The site on this ribosome hibernation promoting factor from Bdellovibrionota is mostly β-strand, with polar side chains interspersed among nonpolar ones. A binder has to cover the nonpolar patches while compensating the polar groups for the water they lose. Ours is a nanobody, and its complexes and the effects of its mutations are all computed, not measured.

Target: MTLNISFKHLDPTDAIKNYTSEKSEKLRKYFNGKTAISWNFTVEKANHIAHCHLIGNNMNYFGEATTTDLYASIDLAIDKIETQLRKHKEKIKNHHKQAKETNEEESS

Starting nanobody: EVQLVESGGGLVQPGRSLTLSCAASGFTVSSYALGWYRQAPGKQRELVAAIITGFLFYADSVKGRFTISRDNAKNSIYLQMNSLRPEDTALYYCAAGSQYSNYLYWGQGTQVTVSS

Predicted structure:
Amino acid sequence: MTLNISFKHLDPTDAIKNYTSEKSEKLRKYFNGKTAISWNFTVEKANHIAHCHLIGNNMNYFGEATTTDLYASIDLAIDKIETQLRKHKEKIKNHHKQAKETNEEESS
Amino acid sequence: EVQLVESGGGLVQPGRSLTLSCAASGFTVSSYALGWYRQAPGKQRELVAAIITGFLFYADSVKGRFTISRDNAKNSIYLQMNSLRPEDTALYYCAAGSQYSNYLYWGQGTQVTVSS
């Protein structure tokens, strides 16, 4: 998993980078191959925006959250990506089962 | 309609170079995550290089040899492949993804064969 973190309109800190890296590691369990993840953080007025874009498993995943606390925005963005990853893992599993059942029906 | 059309594949000797091109239509490449994947016979498709919001990713097996780039004016994506090896032999796919769908859009693929 290759991680990039970019900041716009706020100063980078080791605390934010470390928190983001730690939370991003939580997503590793959903992937079997090469994965690229990019975080973009920005502040607009009082809004702290965390945007995450991830490519892996031949799929595209994204999560964005806006709150007044960047750490909360990171947490919410991770939750949104995890929801997509769980749904796609279930969808891939069902497609393999469905394809197998279709082949067996044609044989029968 | 989103379309990606790859070109530039071929048969080359080890140590040589190729440039793959991907012409995009139906979307602006600057607003998408962009990638090159490859699939060798009997293997799963793997991500080789990507551009995500300006960040460049390369698989370890191609770092220092391959370069992904984007030309916004031509709405095109490129993969410069230098120092090619037989293990780089694969069908290479251009892929693009928006923030509105989990699907990647795919081209048809272009074959790269590295052999003496």

Numbering runs sequentially along each chain and follows no antibody scheme.

## Mutant 1: Ile52Asn

Ile52Asn, in CDR2, is expected to hurt. The isoleucine lies against target Ala36, Ser38, His53 and Ile55, whereas asparagine yields no reliable model of the complex. An amide probably suits this partly nonpolar patch poorly.

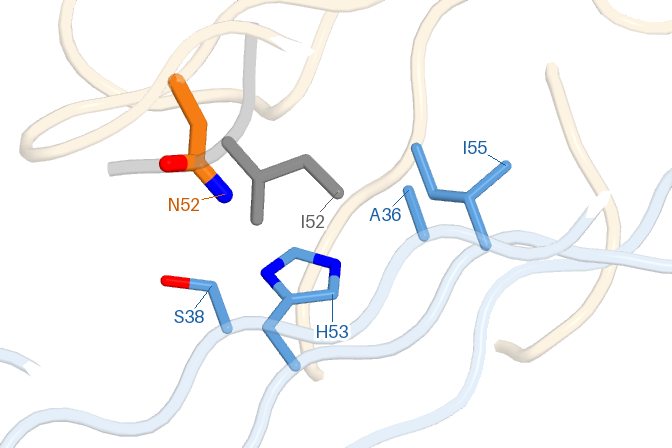
Ile52Asn overlaid on the earlier pose, with the old side chain gray, the new one orange, and target Ala36, Ser38, His53 and Ile55 blue. Throughout, dashed lines are the polar contacts of just the one model drawn; a bond that most other predictions lack is treated as absent in the text.

## Mutant 2: Asn102Gln

In CDR3, Asn102Gln is expected to make little difference and is not kept. Asparagine hydrogen-bonds to the target's Asn60 backbone and Gln84 and touches Tyr61, while glutamine only rests against Gln84. A new contact between binder Gln99 and target Phe62 may offset the loss.

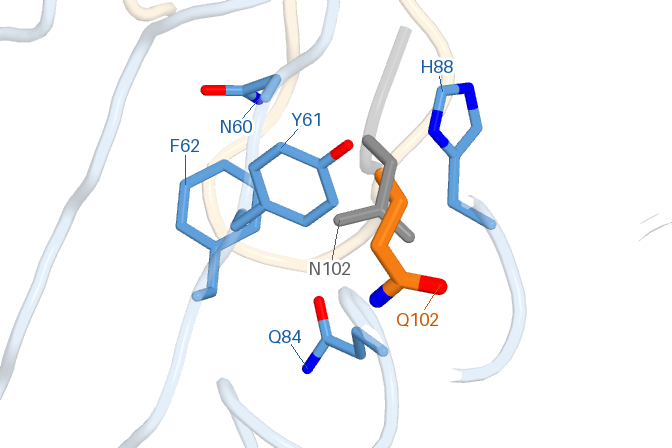
Asn102Gln beside target Asn60, Tyr61, Phe62 and Gln84.

## Mutant 3: Ala59Phe

Ala59Phe, in CDR2, is expected to help greatly and becomes the best design so far. Alanine reaches only target Lys34, but the ring also covers Thr2, Thr35 and Ala36, apparently filling unused space. Nearby, binder Phe57 extends its contacts to target Asn4, Ile37 and Ser38.

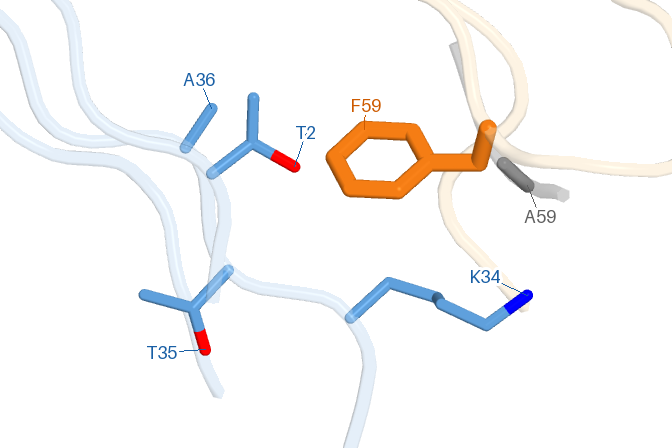
Ala59Phe with target Thr2, Lys34, Thr35 and Ala36.

## Mutant 4: Leu34Gly + Asn102Ser

Together, Leu34Gly + Asn102Ser are expected to hurt. Serine still touches target Tyr61 but loses the hydrogen bonds to Asn60 and Gln84. CDR1 position 34 only grazes target Ile55 either way, though glycine could loosen the nanobody's fold, so either mutation may be responsible.

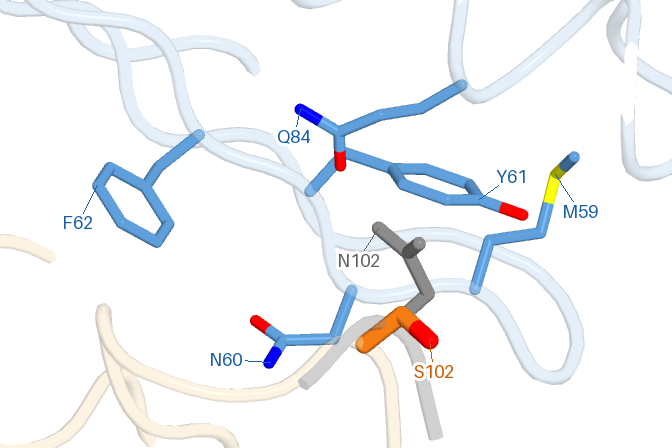
Asn102Ser near target Asn60, Tyr61 and Gln84.

## Mutant 5: Thr53Leu + Gly97Ser

Thr53Leu + Gly97Ser is expected to hurt. In CDR2, leucine lies across target Ser38, Trp39, Asn40 and His53 but lacks threonine's hydrogen bonds to Ser38 and Asn40. In CDR3, Ser97 gains a bond to target Asn60, while binder Leu104 loses touch with that residue. The missing threonine hydroxyl is one plausible cost.

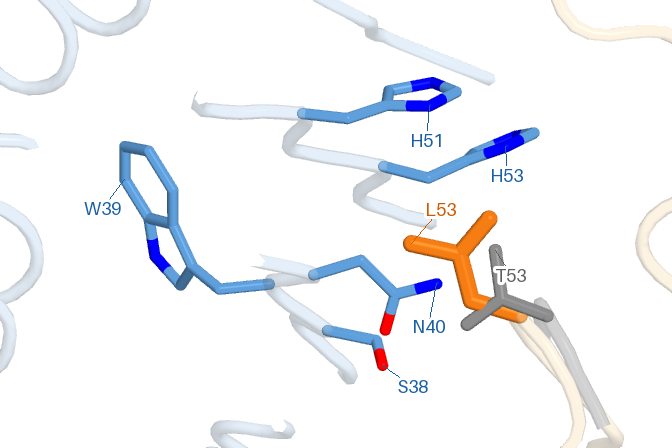
Thr53Leu with target Ser38, Trp39, Asn40 and His53.

## Mutant 6: Thr53Ser + Ser98Gly

Little change is expected from Thr53Ser + Ser98Gly, and the pair is not carried forward. Ser53 keeps the hydrogen bond to target Asn40, though not the one to Ser38. CDR3 position 98 bonds to target Asn60 through its backbone, which glycine can also do.

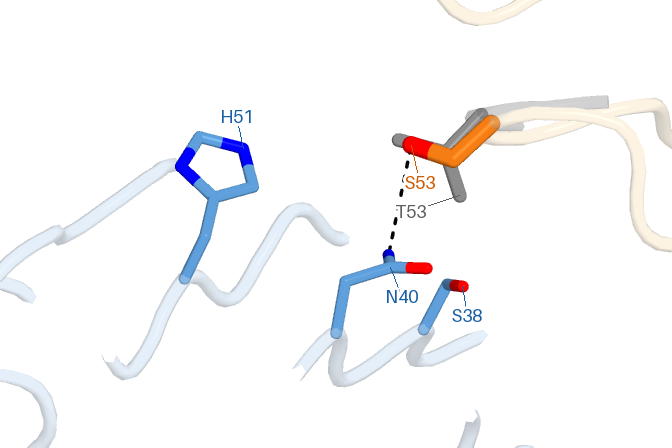
Thr53Ser beside target Ser38, Asn40 and His51.

## Mutant 7: Gly97Asp + Asn102Ser

The CDR3 pair Gly97Asp + Asn102Ser is expected to hurt badly. No dependable complex emerges to explain why. Gly97 just brushes target His53 and Asn60, so aspartate may force a charge into a tight space, while serine presumably forfeits Asn102's hydrogen bonds again.

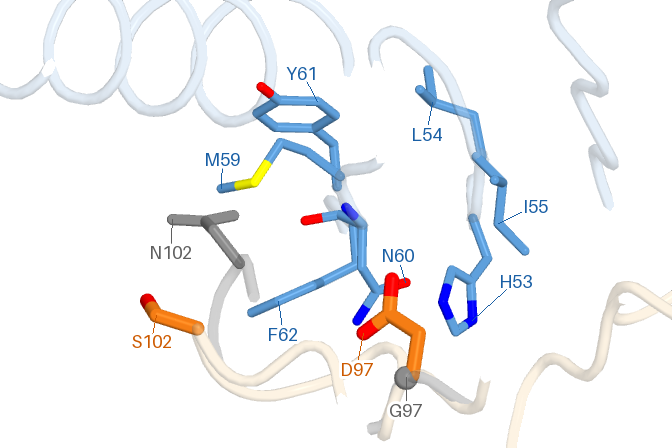
Gly97Asp + Asn102Ser overlaid on the earlier pose, near target His53, Asn60 and Tyr61.

## Mutant 8: Asn102Gln

Retried with binder Phe59 present, Asn102Gln is expected to hurt. The backbone pairing with target Asn60 survives, but the side-chain bonds to Asn60 and Gln84 and the contact with Tyr61 go. The extra methylene probably misplaces the amide, although the earlier neutral result suggests that the cost depends on context.

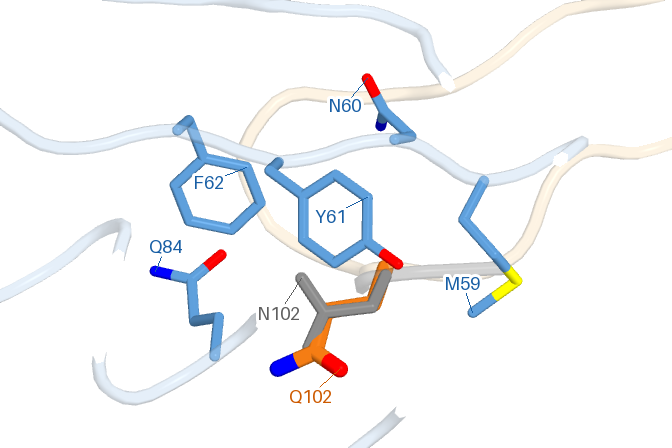
Asn102Gln with target Met59, Asn60, Tyr61 and Gln84.

## Mutant 9: Phe57Val + Gly97Ser

Phe57Val + Gly97Ser is expected to hurt severely, and the nanobody cannot be placed with confidence. In CDR2, Phe57 spans target Thr2, Asn4, Ala36, Ile37 and Ser38, probably more than valine can cover. Gly97Ser also appeared in an earlier unfavorable pair, however, and may share the blame.

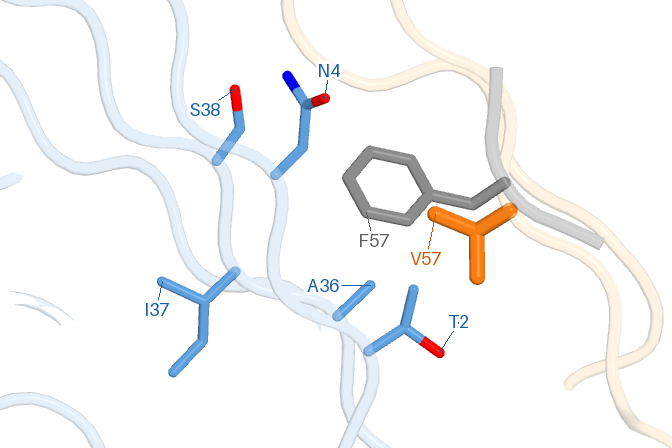
Phe57Val with target Thr2, Asn4, Ala36, Ile37 and Ser38.

## Mutant 10: Ser98Tyr + Asn102Leu

Combining Ser98Tyr + Asn102Leu is expected to hurt. Both positions keep their backbone bonds to target Asn60, and tyrosine adds no contact. Leucine touches target Tyr61 and Gln84 but cannot make the amide's hydrogen bonds, which may account for the decline.

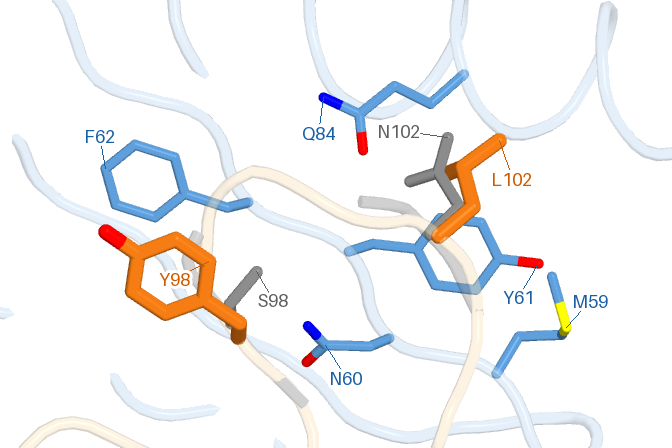
Ser98Tyr + Asn102Leu near target Asn60, Tyr61 and Gln84.

## Mutant 11: Ile52His + Thr53Leu

In CDR2, Ile52His + Thr53Leu is expected to hurt greatly. Histidine gains hydrogen bonds to target Ser38 and the Ala36 backbone, while leucine gives up those to Ser38 and Asn40. The contacts alone do not explain so large a drop, though burying a polar ring beside target Ile55 may contribute.

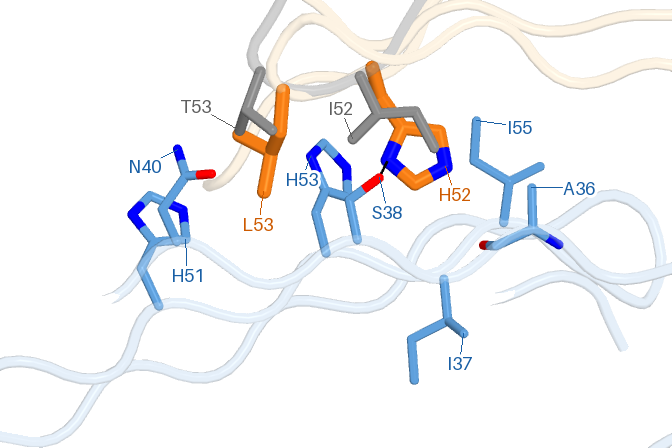
Ile52His + Thr53Leu with target Ala36, Ser38, Asn40 and Ile55.

## Mutant 12: Tyr103Glu

Tyr103Glu, in CDR3, is expected to be roughly neutral and is not kept. Glutamate preserves the contact with target Met59 and adds a salt bridge to Lys91. The ion pair may do little more than repay the cost of shedding water.

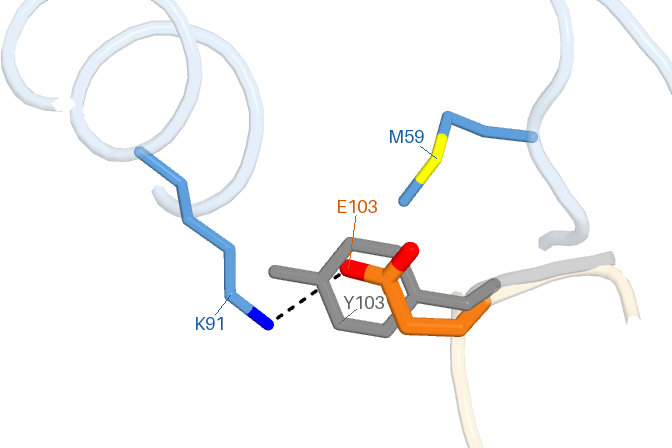
Tyr103Glu beside target Met59 and Lys91.

## Mutant 13: Gln99Lys + Ser101Thr

The CDR3 pair Gln99Lys + Ser101Thr is expected to help, and both join Phe59 in the best design so far. Position 99 still touches target Phe62, and the backbone at 101 still bonds to target Asn60. Binder Asn102 gains a backbone bond to Asn60 as Ser98 loses one, and framework Leu47 meets target Ile55. A subtle reseating may explain the gain, but neither mutation can be credited alone.

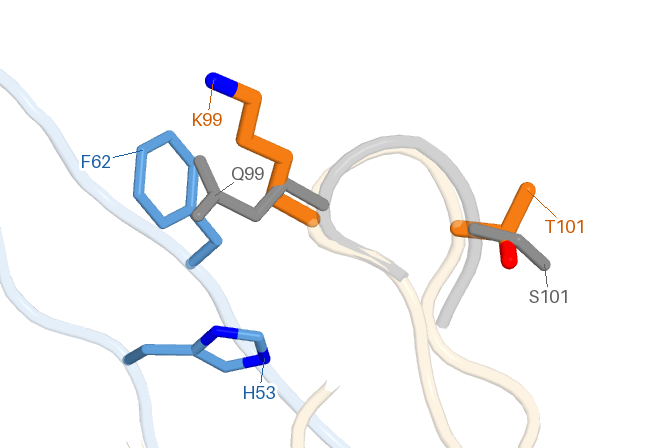
Gln99Lys + Ser101Thr near target His53 and Phe62, with the old binder overlaid on the new pose.

## Mutant 14: Phe59Gln

Phe59Gln is expected to hurt badly. Glutamine touches only target Lys34, as alanine did, leaving Thr2, Thr35 and Ala36, and binder Thr53 loses its bond to target Ser38. This patch appears to reward a broad ring more than length alone.

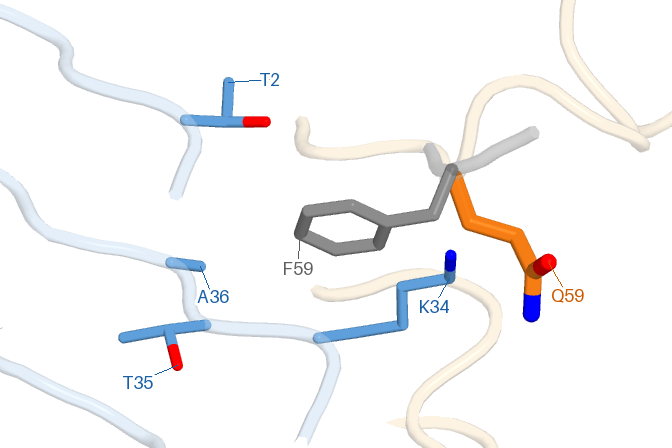
Phe59Gln with target Thr2, Lys34, Thr35 and Ala36.

## Mutant 15: Phe57Leu + Tyr103Arg

Phe57Leu + Tyr103Arg is expected to hurt. Leucine picks up target Leu3 but leaves Ile37 and Ser38, and binder Ile52 parts from target Leu54 and Ile55. Arg103 adds a backbone bond to target Asn60. Poorer CDR2 packing is a likely cause, though the two effects cannot be separated.

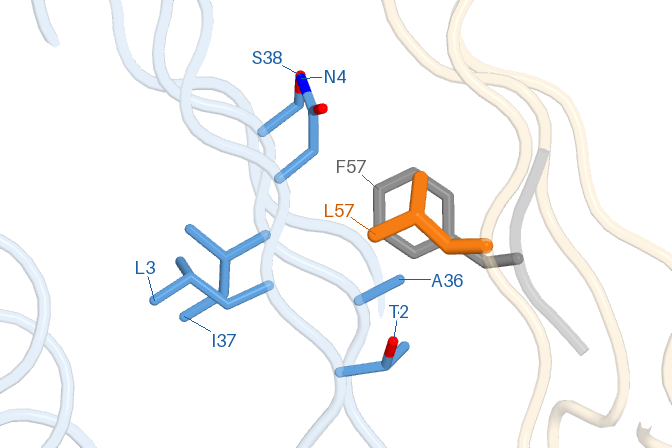
Phe57Leu near target Thr2, Leu3, Ile37 and Ser38.

## Mutant 16: Phe55Asn

In CDR2, Phe55Asn is expected to help and is added to the best design so far. The ring merely rests on target Asn4 and Ser6, whereas asparagine keeps the Asn4 contact and hydrogen-bonds to Ser6 and Ser38. The backbones of binder Thr53 and Leu56 also gain bonds to target Asn40 and Asn4, respectively. A small amide seems better matched to this polar patch.

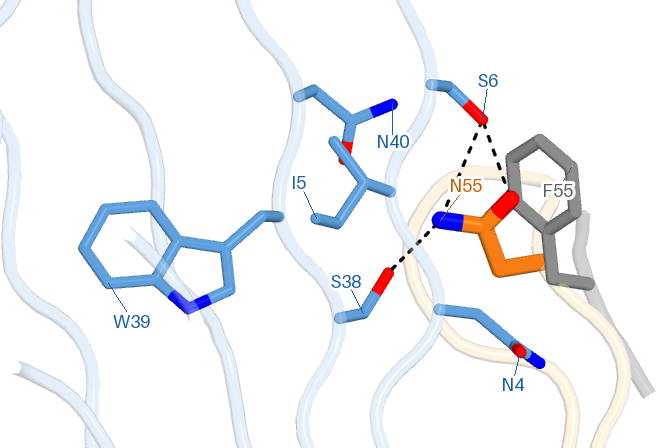
Phe55Asn with target Asn4, Ser6, Ser38 and Asn40.

## Mutant 17: Asn55Thr + Leu104Phe

Together, Asn55Thr + Leu104Phe are expected to hurt. Threonine bonds to target Asn4 instead of Ser6 and Ser38, and the new backbone bonds from binder Thr53 and Leu56 disappear. In CDR3, Phe104 reaches target Ile55, but binder Leu47 loses it. The disrupted polar network may be the main cost.

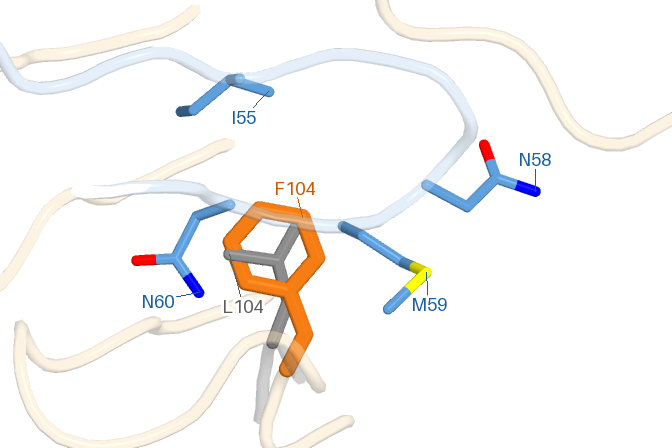
Leu104Phe beside target Ile55, Asn58, Met59 and Asn60.

## Mutant 18: Asn102Tyr + Tyr103Phe

Asn102Tyr + Tyr103Phe is expected to hurt severely, with no trustworthy complex to inspect. Binder Tyr103 only skims target Met59 and Asn60 in the best design so far. Suspicion therefore falls on the bulky Tyr102, which probably cannot reproduce asparagine's bonds to target Asn60 and Gln84.

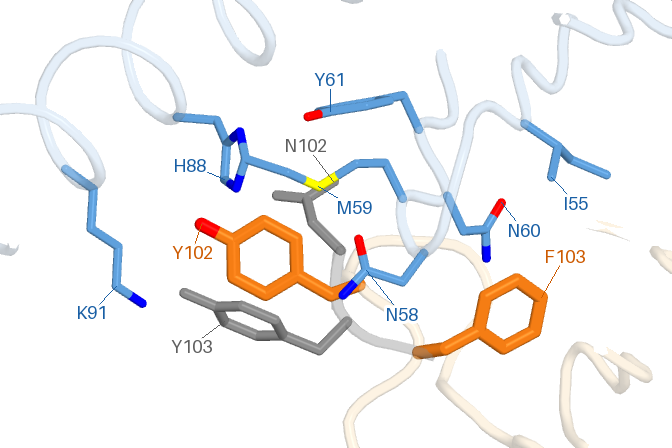
Asn102Tyr + Tyr103Phe near target Met59, Asn60 and Tyr61.

## What this target wants

The best design overall carries Phe55Asn + Ala59Phe + Gln99Lys + Ser101Thr. It is predicted to bind far better than the start, through a confidently modelled interface.

Final nanobody: EVQLVESGGGLVQPGRSLTLSCAASGFTVSSYALGWYRQAPGKQRELVAAIITGNLFYFDSVKGRFTISRDNAKNSIYLQMNSLRPEDTALYYCAAGSKYTNYLYWGQGTQVTVSS

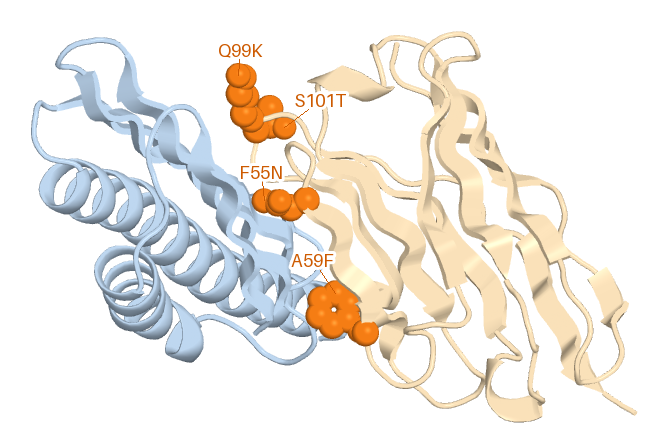
The final complex, with the target pale blue, the binder pale orange and the side chains that differ from the start as orange spheres.

The predictions favor a CDR2 that follows the target's chemistry patch by patch. Binder Phe57 and Phe59 cover the surface around target Thr2 and Ala36, and nonpolar Ile52 lies against target His53 and Ile55. Target Ser6, Ser38 and Asn40 are best met by small polar groups, namely asparagine at binder position 55 and threonine or serine at 53.

In CDR3 they favor backbone hydrogen bonds to target Asn60, with Asn102 also reaching target Gln84, and Lys99 and Thr101 taken as a pair. Avoid polar replacements at binder position 52 and losing the ring at 59. With less certainty, because the evidence comes from paired mutations, also avoid shrinking Phe57, placing leucine at 53, enlarging Gly97 or removing the amide at 102.